# Nanobody variants against a bacterial HTH hxlR-type domain-containing protein

Target, a bacterial HTH hxlR-type domain-containing protein: MRSAMPSSKERGTATRSLISGKHKMVILYCLMEYQPVRFNELKRYLGKISDKTLSQNLKELEGDELVRRKVYPQIPPKVEHSLPNQNRQ

Starting nanobody, numbered sequentially along the chain: EVQLVESGGGLVQPGRSLTLSCAASGFTVYPDIVGWYRQAPGKQRELVAAIAGDEINYADSVKGRFTISRDNAKNSIYLQMNSLRPEDTALYYCAAAVVSGATGTDYWGQGTQVTVSS

A model of the two together, with the target as the first chain:
């Protein structure tokens, strides 16, 4: 959450605003440990999450450049998620 | 609905060239997965070449001889086949996969026959 004029939590708040919600933090922890990871592997790691909710969270993380999505040129598709090189920490 | 229509197959002598074309409708060939597979009698269908966005994948047996290309304006893909060999004889399929979240849907054309015979 980006609060207007927040105090000593501002640096953590800015980071937490980009990573809002418990699902996004768990996704990022999974990727730090196990990347590259496919959609169904992330779903299994998170447990009770719908396909729609997981897909939306991954889309938001990809748009925020916190997750990279790679689609391999093959049929059936192989799609993997990972951290960008700079965000592996 | 999604359609993939192949053309350009035929009978050719070894060492000659052919260009296969695939016109797509119902989806866009960029950035989805599109490509060419082939199946010879009694064999499993195998990858020849595929594109996903800017990534290209070739089977080892065709590298240096075949070139896949994409024309986004015509919503089409092509396979330039040079230095054809008898072992390239097969039914060639245009294929696509449209990926959304957890699942993708695979689409296949009817195939176009390529026969390389001395």
């Amino acid at each position: 959450m980006r609060s207007a004029m927040p105090s000593s939590k501002e640096r953590g708040t800015a980071t937490r605003s980009l990573i809002s919600g418990k699902h996004k933090m768990v996704i990022l922890y999974c990727l730090m440990e196990y990347q590259p990871v496919r959609f169904n592997e992330l779903k299994r790691y998170l447990g009770k999450i719908s396909d729609k909710t997981l897909s939306q969270n991954l889309k938001e993380l990809e748009g925020d450049e916190l997750v990279r999505r790679k689609v391999y040129p093959q049929i059936p598709p192989k799609v993997e998620h990972s951290l960008p090189n700079q965000n592996r920490q | 609905e999604v359609q993939l229509v192949e053309s350009g197959g035929g009978l050719v002598q070894p060492g000659r060239s052919l260009t296969l074309s695939c016109a797509a409708s119902g989806f866009t060939v960029y950035p989805d997965i599109v490509g060419w597979y082939r199946q010879a009698p009694g064999k499993q269908r195998e990858l020849v070449a595929a594109i996903a966005g800017d990534e290209i994948n070739y089977a080892d047996s065709v590298k240096g001889r075949f070139t896949i290309s994409r024309d986004n304006a015509k919503n089409s893909i092509y396979l330039q086949m040079n230095s054809l060999r008898p072992e390239d004889t097969a039914l060639y399929y245009c294929a696509a996969a449209v990926v959304s979240g957890a699942t993708g849907t695979d689409y296949w054309g009817q195939g176009t026959q390529v026969t390389v015979s001395s």

All structures and outcomes here were predicted rather than measured, and real binding may differ.

## 1. A97E/A102V

Two alanines in the binder's CDR3 became glutamate and valine. Neither had assignable contacts, because the starting nanobody, which served as the baseline, could not be placed reliably on the target. For the A97E/A102V variant, the predicted strength of binding shrank, and it was set aside. Its placement was also uncertain, so no contact explained the loss.

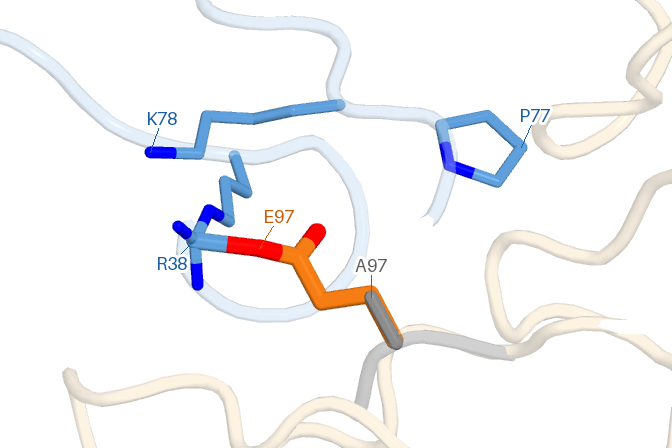
A97E near target Arg38, Pro77 and Lys78, with the old binder laid onto the new pose, the old side chain gray, the new one orange and target residues blue. Throughout, dashed lines are the polar contacts of just the one model drawn; the text follows the consensus of the predictions, so the two can differ.

## 2. I33W/I56F/N57Y

Aromatic rings replaced binder Ile33 in CDR1 and Ile56 and Asn57 in CDR2, none with known partners. Placed in the baseline, these replacements shifted predicted binding unfavorably. No dependable pose emerged. Aromatics can bury much surface, but they need room, which these loops may have lacked.

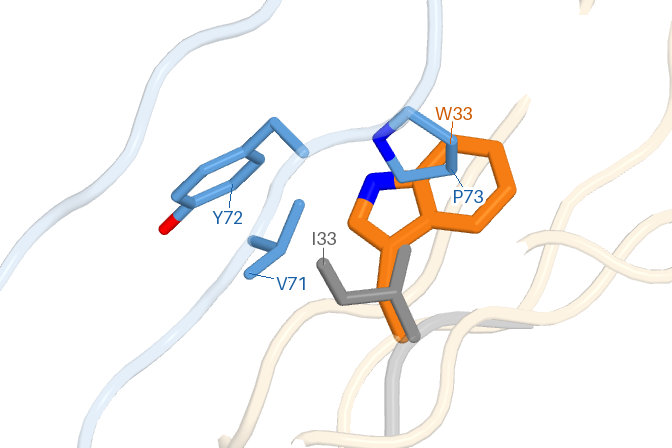
I33W with target Val71, Tyr72 and Pro73, the old binder overlaid on the new pose.

## 3. I51L/I56K/D106R

In the binder's CDR2, Ile51 became leucine and Ile56 lysine, while Asp106 in CDR3 became arginine. Their original contacts were undefined. With these replacements, the binder's affinity was expected to fall. The design was markedly more positive, but without a trustworthy complex the loss could not be traced to charge.

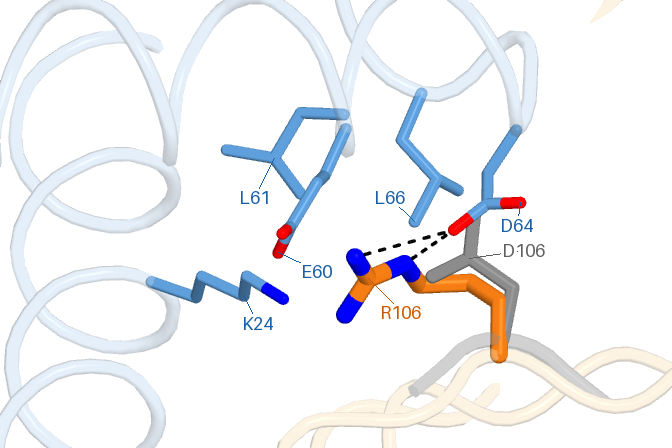
D106R with target Lys24, Glu60 and Asp64, the old binder overlaid on the new pose.

## 4. N57Y/G101L/A102H

This design enlarged binder Asn57 in CDR2 and Gly101 and Ala102 in CDR3, all without established contacts. The computed verdict was destabilizing for binding, and the binding site remained unresolved. Small residues let a loop turn tightly, so leucine and histidine side by side may have restricted CDR3, although the tyrosine could also have contributed.

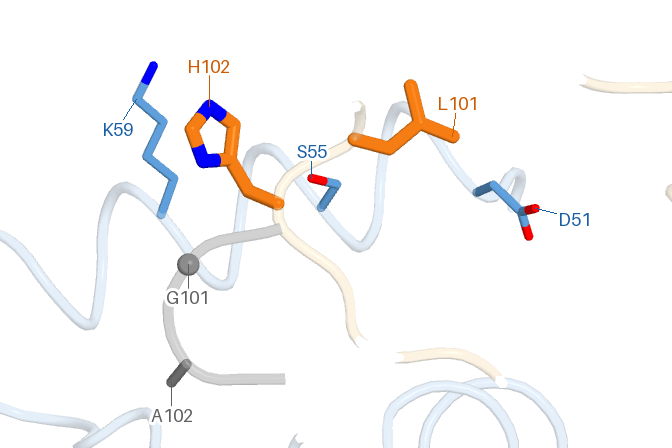
A102H and G101L with target Asp51, Ser55 and Lys59, the old binder overlaid on the new pose.

## 5. I33K/A50L/A102I

Each binder loop received a replacement: lysine for Ile33, leucine for Ala50 and isoleucine for Ala102. What the old residues touched was unknown. For this variant, the modelled strength of binding shrank, and no clear interface formed. Charge at a hydrophobic position and bulk in place of methyl groups were both plausible costs.

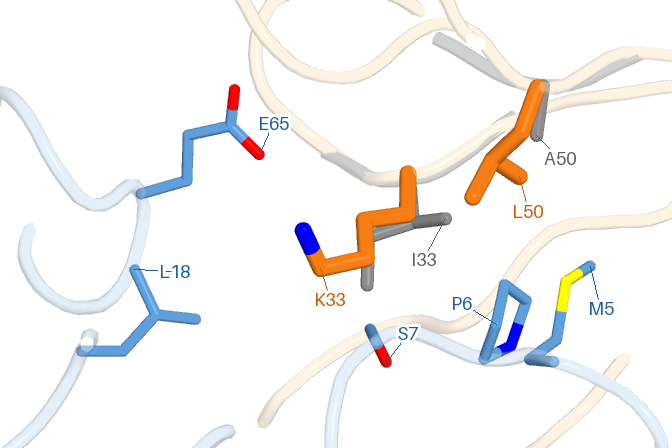
I33K and A50L with target Met5, Pro6, Leu18 and Glu65, the old binder overlaid on the new pose.

## 6. N57D/A102W

Binder Asn57 in CDR2 became aspartate and Ala102 in CDR3 became tryptophan, neither having had an identifiable partner. Introduced into the baseline, the pair moved predicted binding in an unfavorable direction. The pose stayed doubtful. Aspartate keeps asparagine's shape but loses its side-chain hydrogen-bond donor, and tryptophan needs far more space than alanine, so either might have hurt.

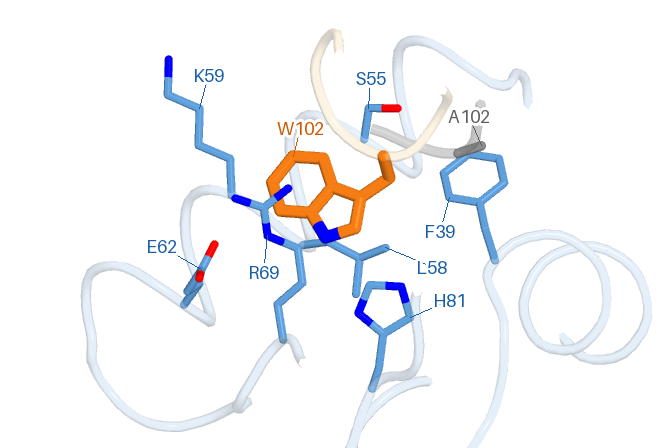
A102W with target Phe39, Leu58, Arg69 and His81, the old binder overlaid on the new pose.

## 7. I56Y/N57V

Both replacements lay in the binder's CDR2, where Ile56 and Asn57 had no defined contacts. With tyrosine and valine there, affinity was predicted to fall. The variant could not be positioned with confidence either. The result suggested that this stretch was sensitive even with the other loops untouched, without showing which residue mattered.

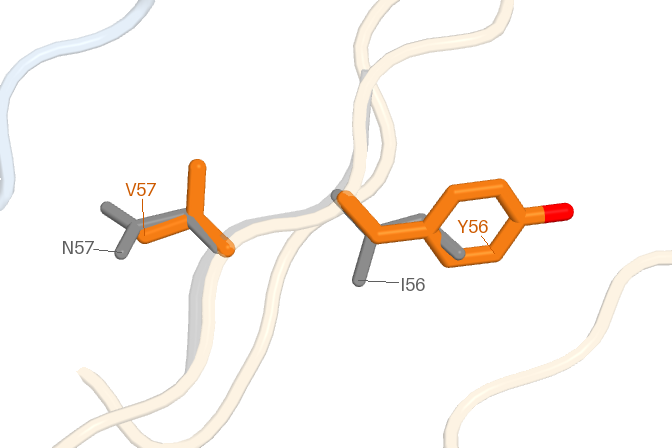
N57V and I56Y, the old binder overlaid on the new pose, with no target residue close enough to draw.

## 8. I33V/I56N/A97V

This design shortened binder Ile33 in CDR1, made Ile56 in CDR2 polar and enlarged Ala97 in CDR3. Their earlier partners were unresolved. The change was predicted to destabilize binding. No reliable contacts accounted for this, though even modest changes in side-chain volume can spoil a close fit.

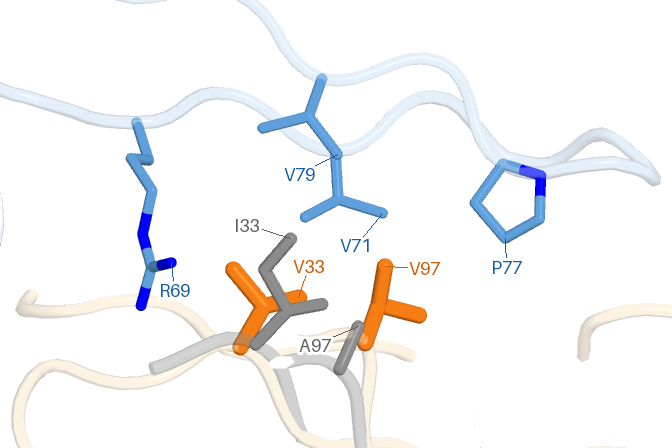
I33V and A97V with target Arg69, Val71, Pro77 and Val79, the old binder overlaid on the new pose.

## 9. N57T/V99T

Threonine replaced binder Asn57 in CDR2 and Val99 in CDR3, neither with assignable contacts. For the N57T/V99T variant, the computed strength of binding declined, and its orientation remained uncertain. Threonine has a shorter reach than asparagine and puts a hydroxyl where valine has a methyl, so either polar or hydrophobic interactions may have suffered.

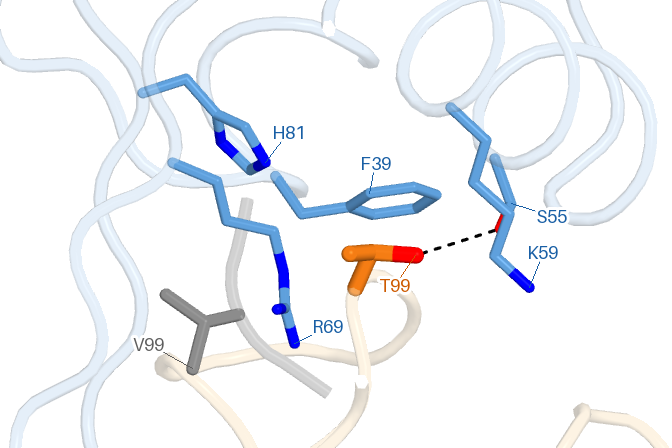
V99T with target Phe39, Ser55, Arg69 and His81, the old binder overlaid on the new pose.

## 10. I33D/G101S/A102I

Binder Ile33 in CDR1 became aspartate, while Gly101 and Ala102 in CDR3 became serine and isoleucine. None had known contacts. Placed in the baseline, the set shifted modelled binding unfavorably, again without a credible pose. Like design 5, it combined a charge at position 33 with isoleucine at 102, suggesting that at least one was poorly tolerated.

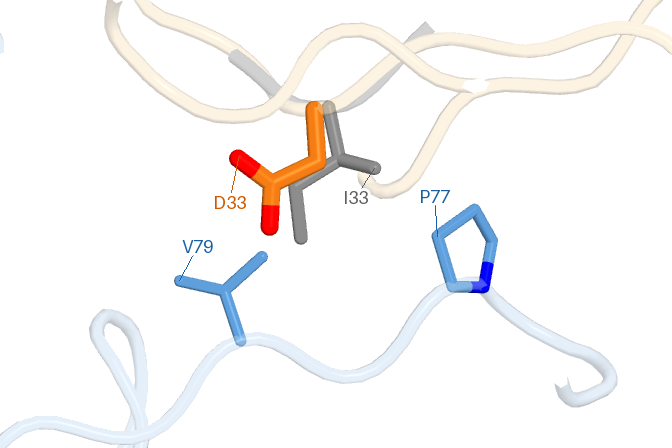
I33D with target Pro77 and Val79, the old binder overlaid on the new pose.

## 11. G101S/D106S

Serine replaced Gly101 and Asp106 in the binder's CDR3, both without established partners. With this pair, affinity was expected to hold about steady, and the baseline was retained. The interface was still undefined. Serine at 101 appeared tolerable, which pointed toward the other replacements as the trouble in design 10.

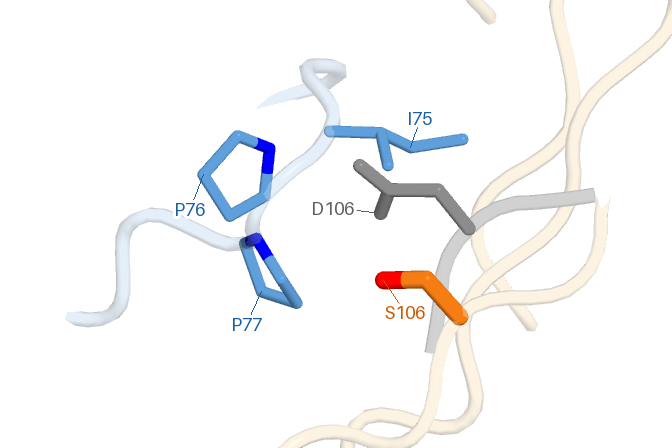
D106S with target Ile75, Pro76 and Pro77.

## 12. A50G/D106V

Binder Ala50 in CDR2 lost its methyl group, and Asp106 in CDR3 became hydrophobic. Their previous contacts were unknown. The predicted verdict was destabilizing, so the starting sequence remained the baseline. No convincing complex offered an explanation. Glycine may have loosened CDR2, or branched valine may have suited CDR3 less well than serine had.

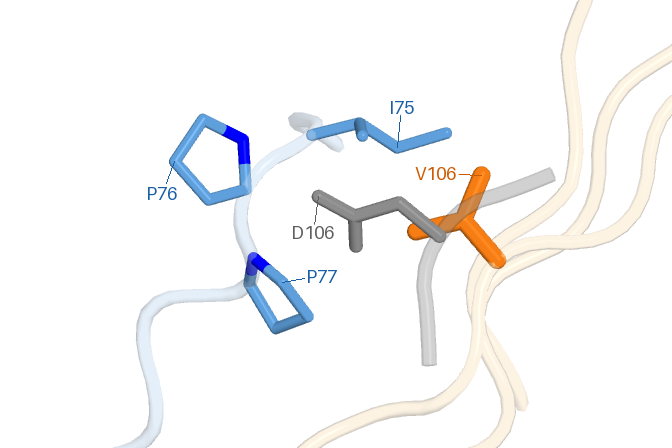
D106V with target Ile75, Pro76 and Pro77.

## 13. Y30R/A102G

Binder Tyr30 in CDR1 became arginine and Ala102 in CDR3 became glycine, neither having had assignable contacts. For the Y30R/A102G variant, the predicted strength of binding grew greatly, and it became the baseline.

The nanobody now had a defined pose on the target's proline-rich loop around Pro73 to Pro77 and its flanking strands. Yet Arg30 made no consistent target contact and Gly102 only grazed target Phe39, so direct contacts did not explain the gain. Glycine may have allowed a better CDR3 turn, consistent with the losses in every design that enlarged position 102. An indirect effect of Arg30 was also possible, and the two were not separated.

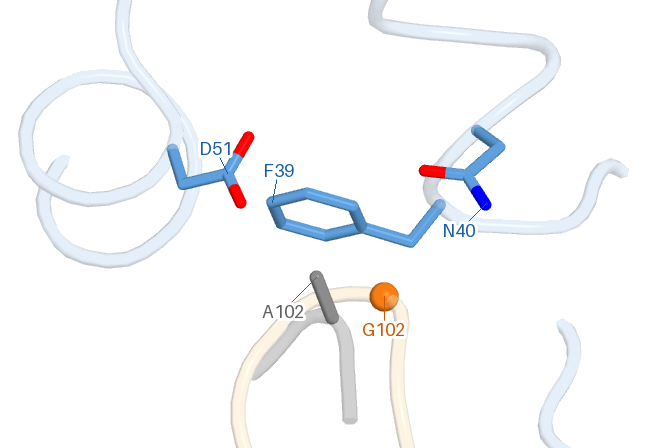
A102G with target Phe39, Asn40 and Asp51.

## 14. V99E/G102I

In the binder's CDR3, glutamate replaced Val99, which had rested against target Pro77 and Val79, and isoleucine replaced Gly102, which had brushed target Phe39. Placed in the baseline, the pair shifted predicted binding sharply for the worse and was dropped.

The defined pose disappeared. A carboxylate would probably pay a desolvation cost against proline and valine, whose side chains offer it no polar partner. Isoleucine may also have crowded or stiffened the loop at 102.

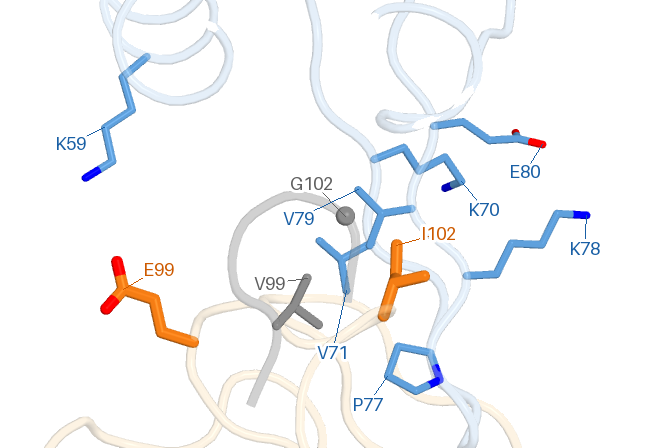
V99E and G102I with target Val71, Pro77, Lys78 and Val79, the variant overlaid on the earlier design's pose.

## 15. I33F/G101R/D106N

Phenylalanine replaced binder Ile33, which had nestled among target Val71, Pro73, Gln74, Ile75 and Pro77. In CDR3, arginine replaced Gly101, in glancing contact with target Phe39, and asparagine replaced Asp106, which had leaned on target Ile75. With these replacements, affinity was expected to fall steeply, and the baseline stood.

The variant could no longer be placed reliably. Designs with tryptophan, lysine, valine or aspartate at 33 had also lost ground, suggesting that the target loop fitted isoleucine's particular size and shape. That position was never changed alone, however, and the bulky Arg101 was another suspect.

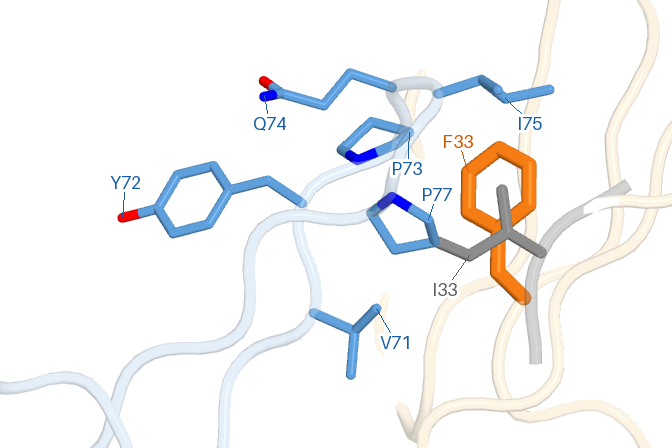
I33F with target Val71, Pro73, Gln74, Ile75 and Pro77.

## 16. E55D/G104Y/T105V

Aspartate replaced binder Glu55 in CDR2, which had formed a salt bridge with target Lys70 and lain against Pro73. In CDR3, tyrosine replaced Gly104, which had just reached target Pro77, and valine replaced Thr105, which had no persistent target contact. The computed verdict was strongly stabilizing for binding, and this design became the baseline.

Asp55 kept both of glutamate's interactions, Tyr104 packed against target Pro76 and Pro77, and Val105 found no regular partner. Elsewhere, binder Asp32 gained a salt bridge with target Arg69. Binder Ala97 lost its packing against target Pro77, as did binder Asp106 and Trp108 against target Ile75.

Aromatic faces pair well with proline rings, making Tyr104 a plausible contributor. The shorter acid may also have held its salt bridge with less loss of flexibility. Because the replacements came together and other contacts shifted, none could take sole credit.

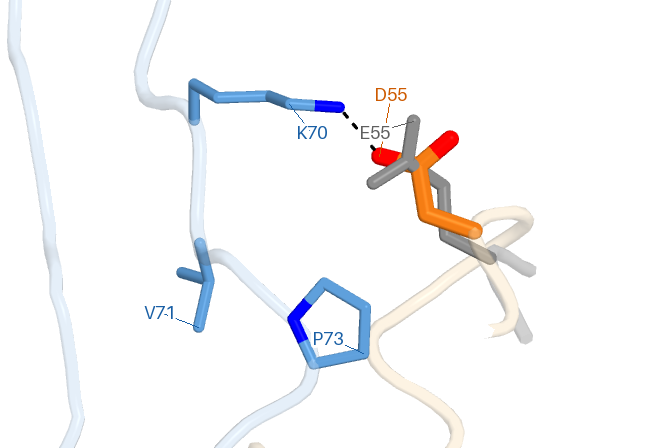
E55D with target Lys70, Val71 and Pro73.

## 17. D55F/G102L/D106I

Hydrophobic residues replaced binder Asp55, Gly102 and Asp106. Asp55 had paired with target Lys70 and rested on Pro73, Gly102 had skimmed target Phe39 and Asn40, and Asp106 had lightly touched target Ile75. For this variant, the predicted strength of binding shrank greatly, and the baseline was kept.

Phe55 lay against target Lys70 and Pro73 without the salt bridge, Leu102 met target Phe39 and Asp51, and Ile106 packed against target Ile75 and Pro76. Meanwhile, binder Asp32 lost its bridge to target Arg69, and binder Val99 its packing with target Val79. The added hydrophobic contact apparently could not repay the lost charge pairs, and the extra bulk may have nudged the binder out of register.

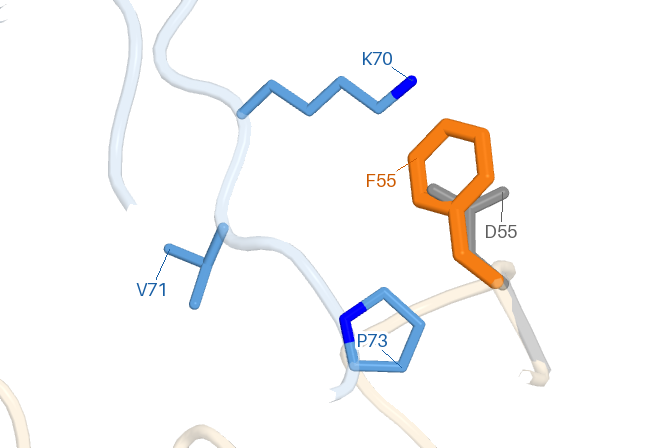
D55F with target Lys70, Val71 and Pro73, the old binder overlaid on the new pose.

## The best design and what the predictions favored

Design 16 ranked best, carrying Y30R/E55D/A102G/G104Y/T105V. Its predicted binding was far better than the start's, with moderate confidence in the modelled interface.

Final sequence: EVQLVESGGGLVQPGRSLTLSCAASGFTVRPDIVGWYRQAPGKQRELVAAIAGDDINYADSVKGRFTISRDNAKNSIYLQMNSLRPEDTALYYCAAAVVSGGTYVDYWGQGTQVTVSS

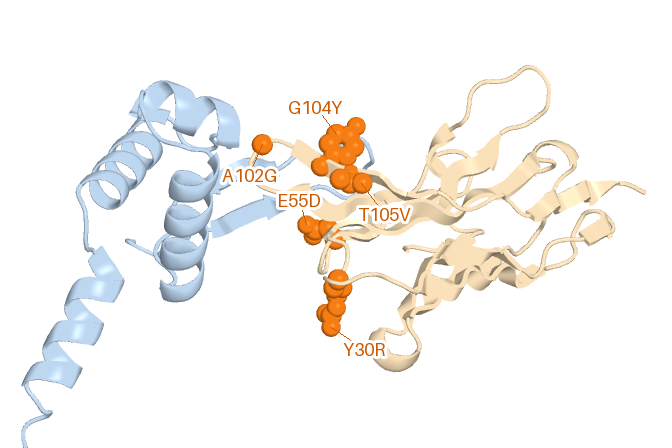
The whole final complex, with the target pale blue, the binder pale orange and side chains that differ from the start as orange spheres.

The predictions favored a close, largely nonpolar fit around the target's proline-rich loop. Binder Ile33 sat at its center, with small Ala50 and Ala52 against target Pro73 and Ala97 against target Ile75. Aliphatic Val99 covered target Pro77 and Val79, and aromatic Tyr104 covered target Pro76 and Pro77.

Polar contacts completed the fit. The binder's acidic Asp32 and Asp55 paired with target Arg69 and Lys70, respectively. Its Asn57 hydrogen-bonded to the backbone of target Pro73, and its framework Tyr37 to that of target Ile75. Glycine was favored at binder position 102, alongside arginine at 30, despite little direct contact.

The predictions disfavored replacing binder Ile33, Ala50, Ile56 or Asn57, enlarging positions 97 or 102, making Val99 polar, or removing the acid at 55. Each of these cautions was inferred from combined replacements. Overall, the favored binder kept its small residues and salt bridges and set hydrophobic side chains against the target's prolines.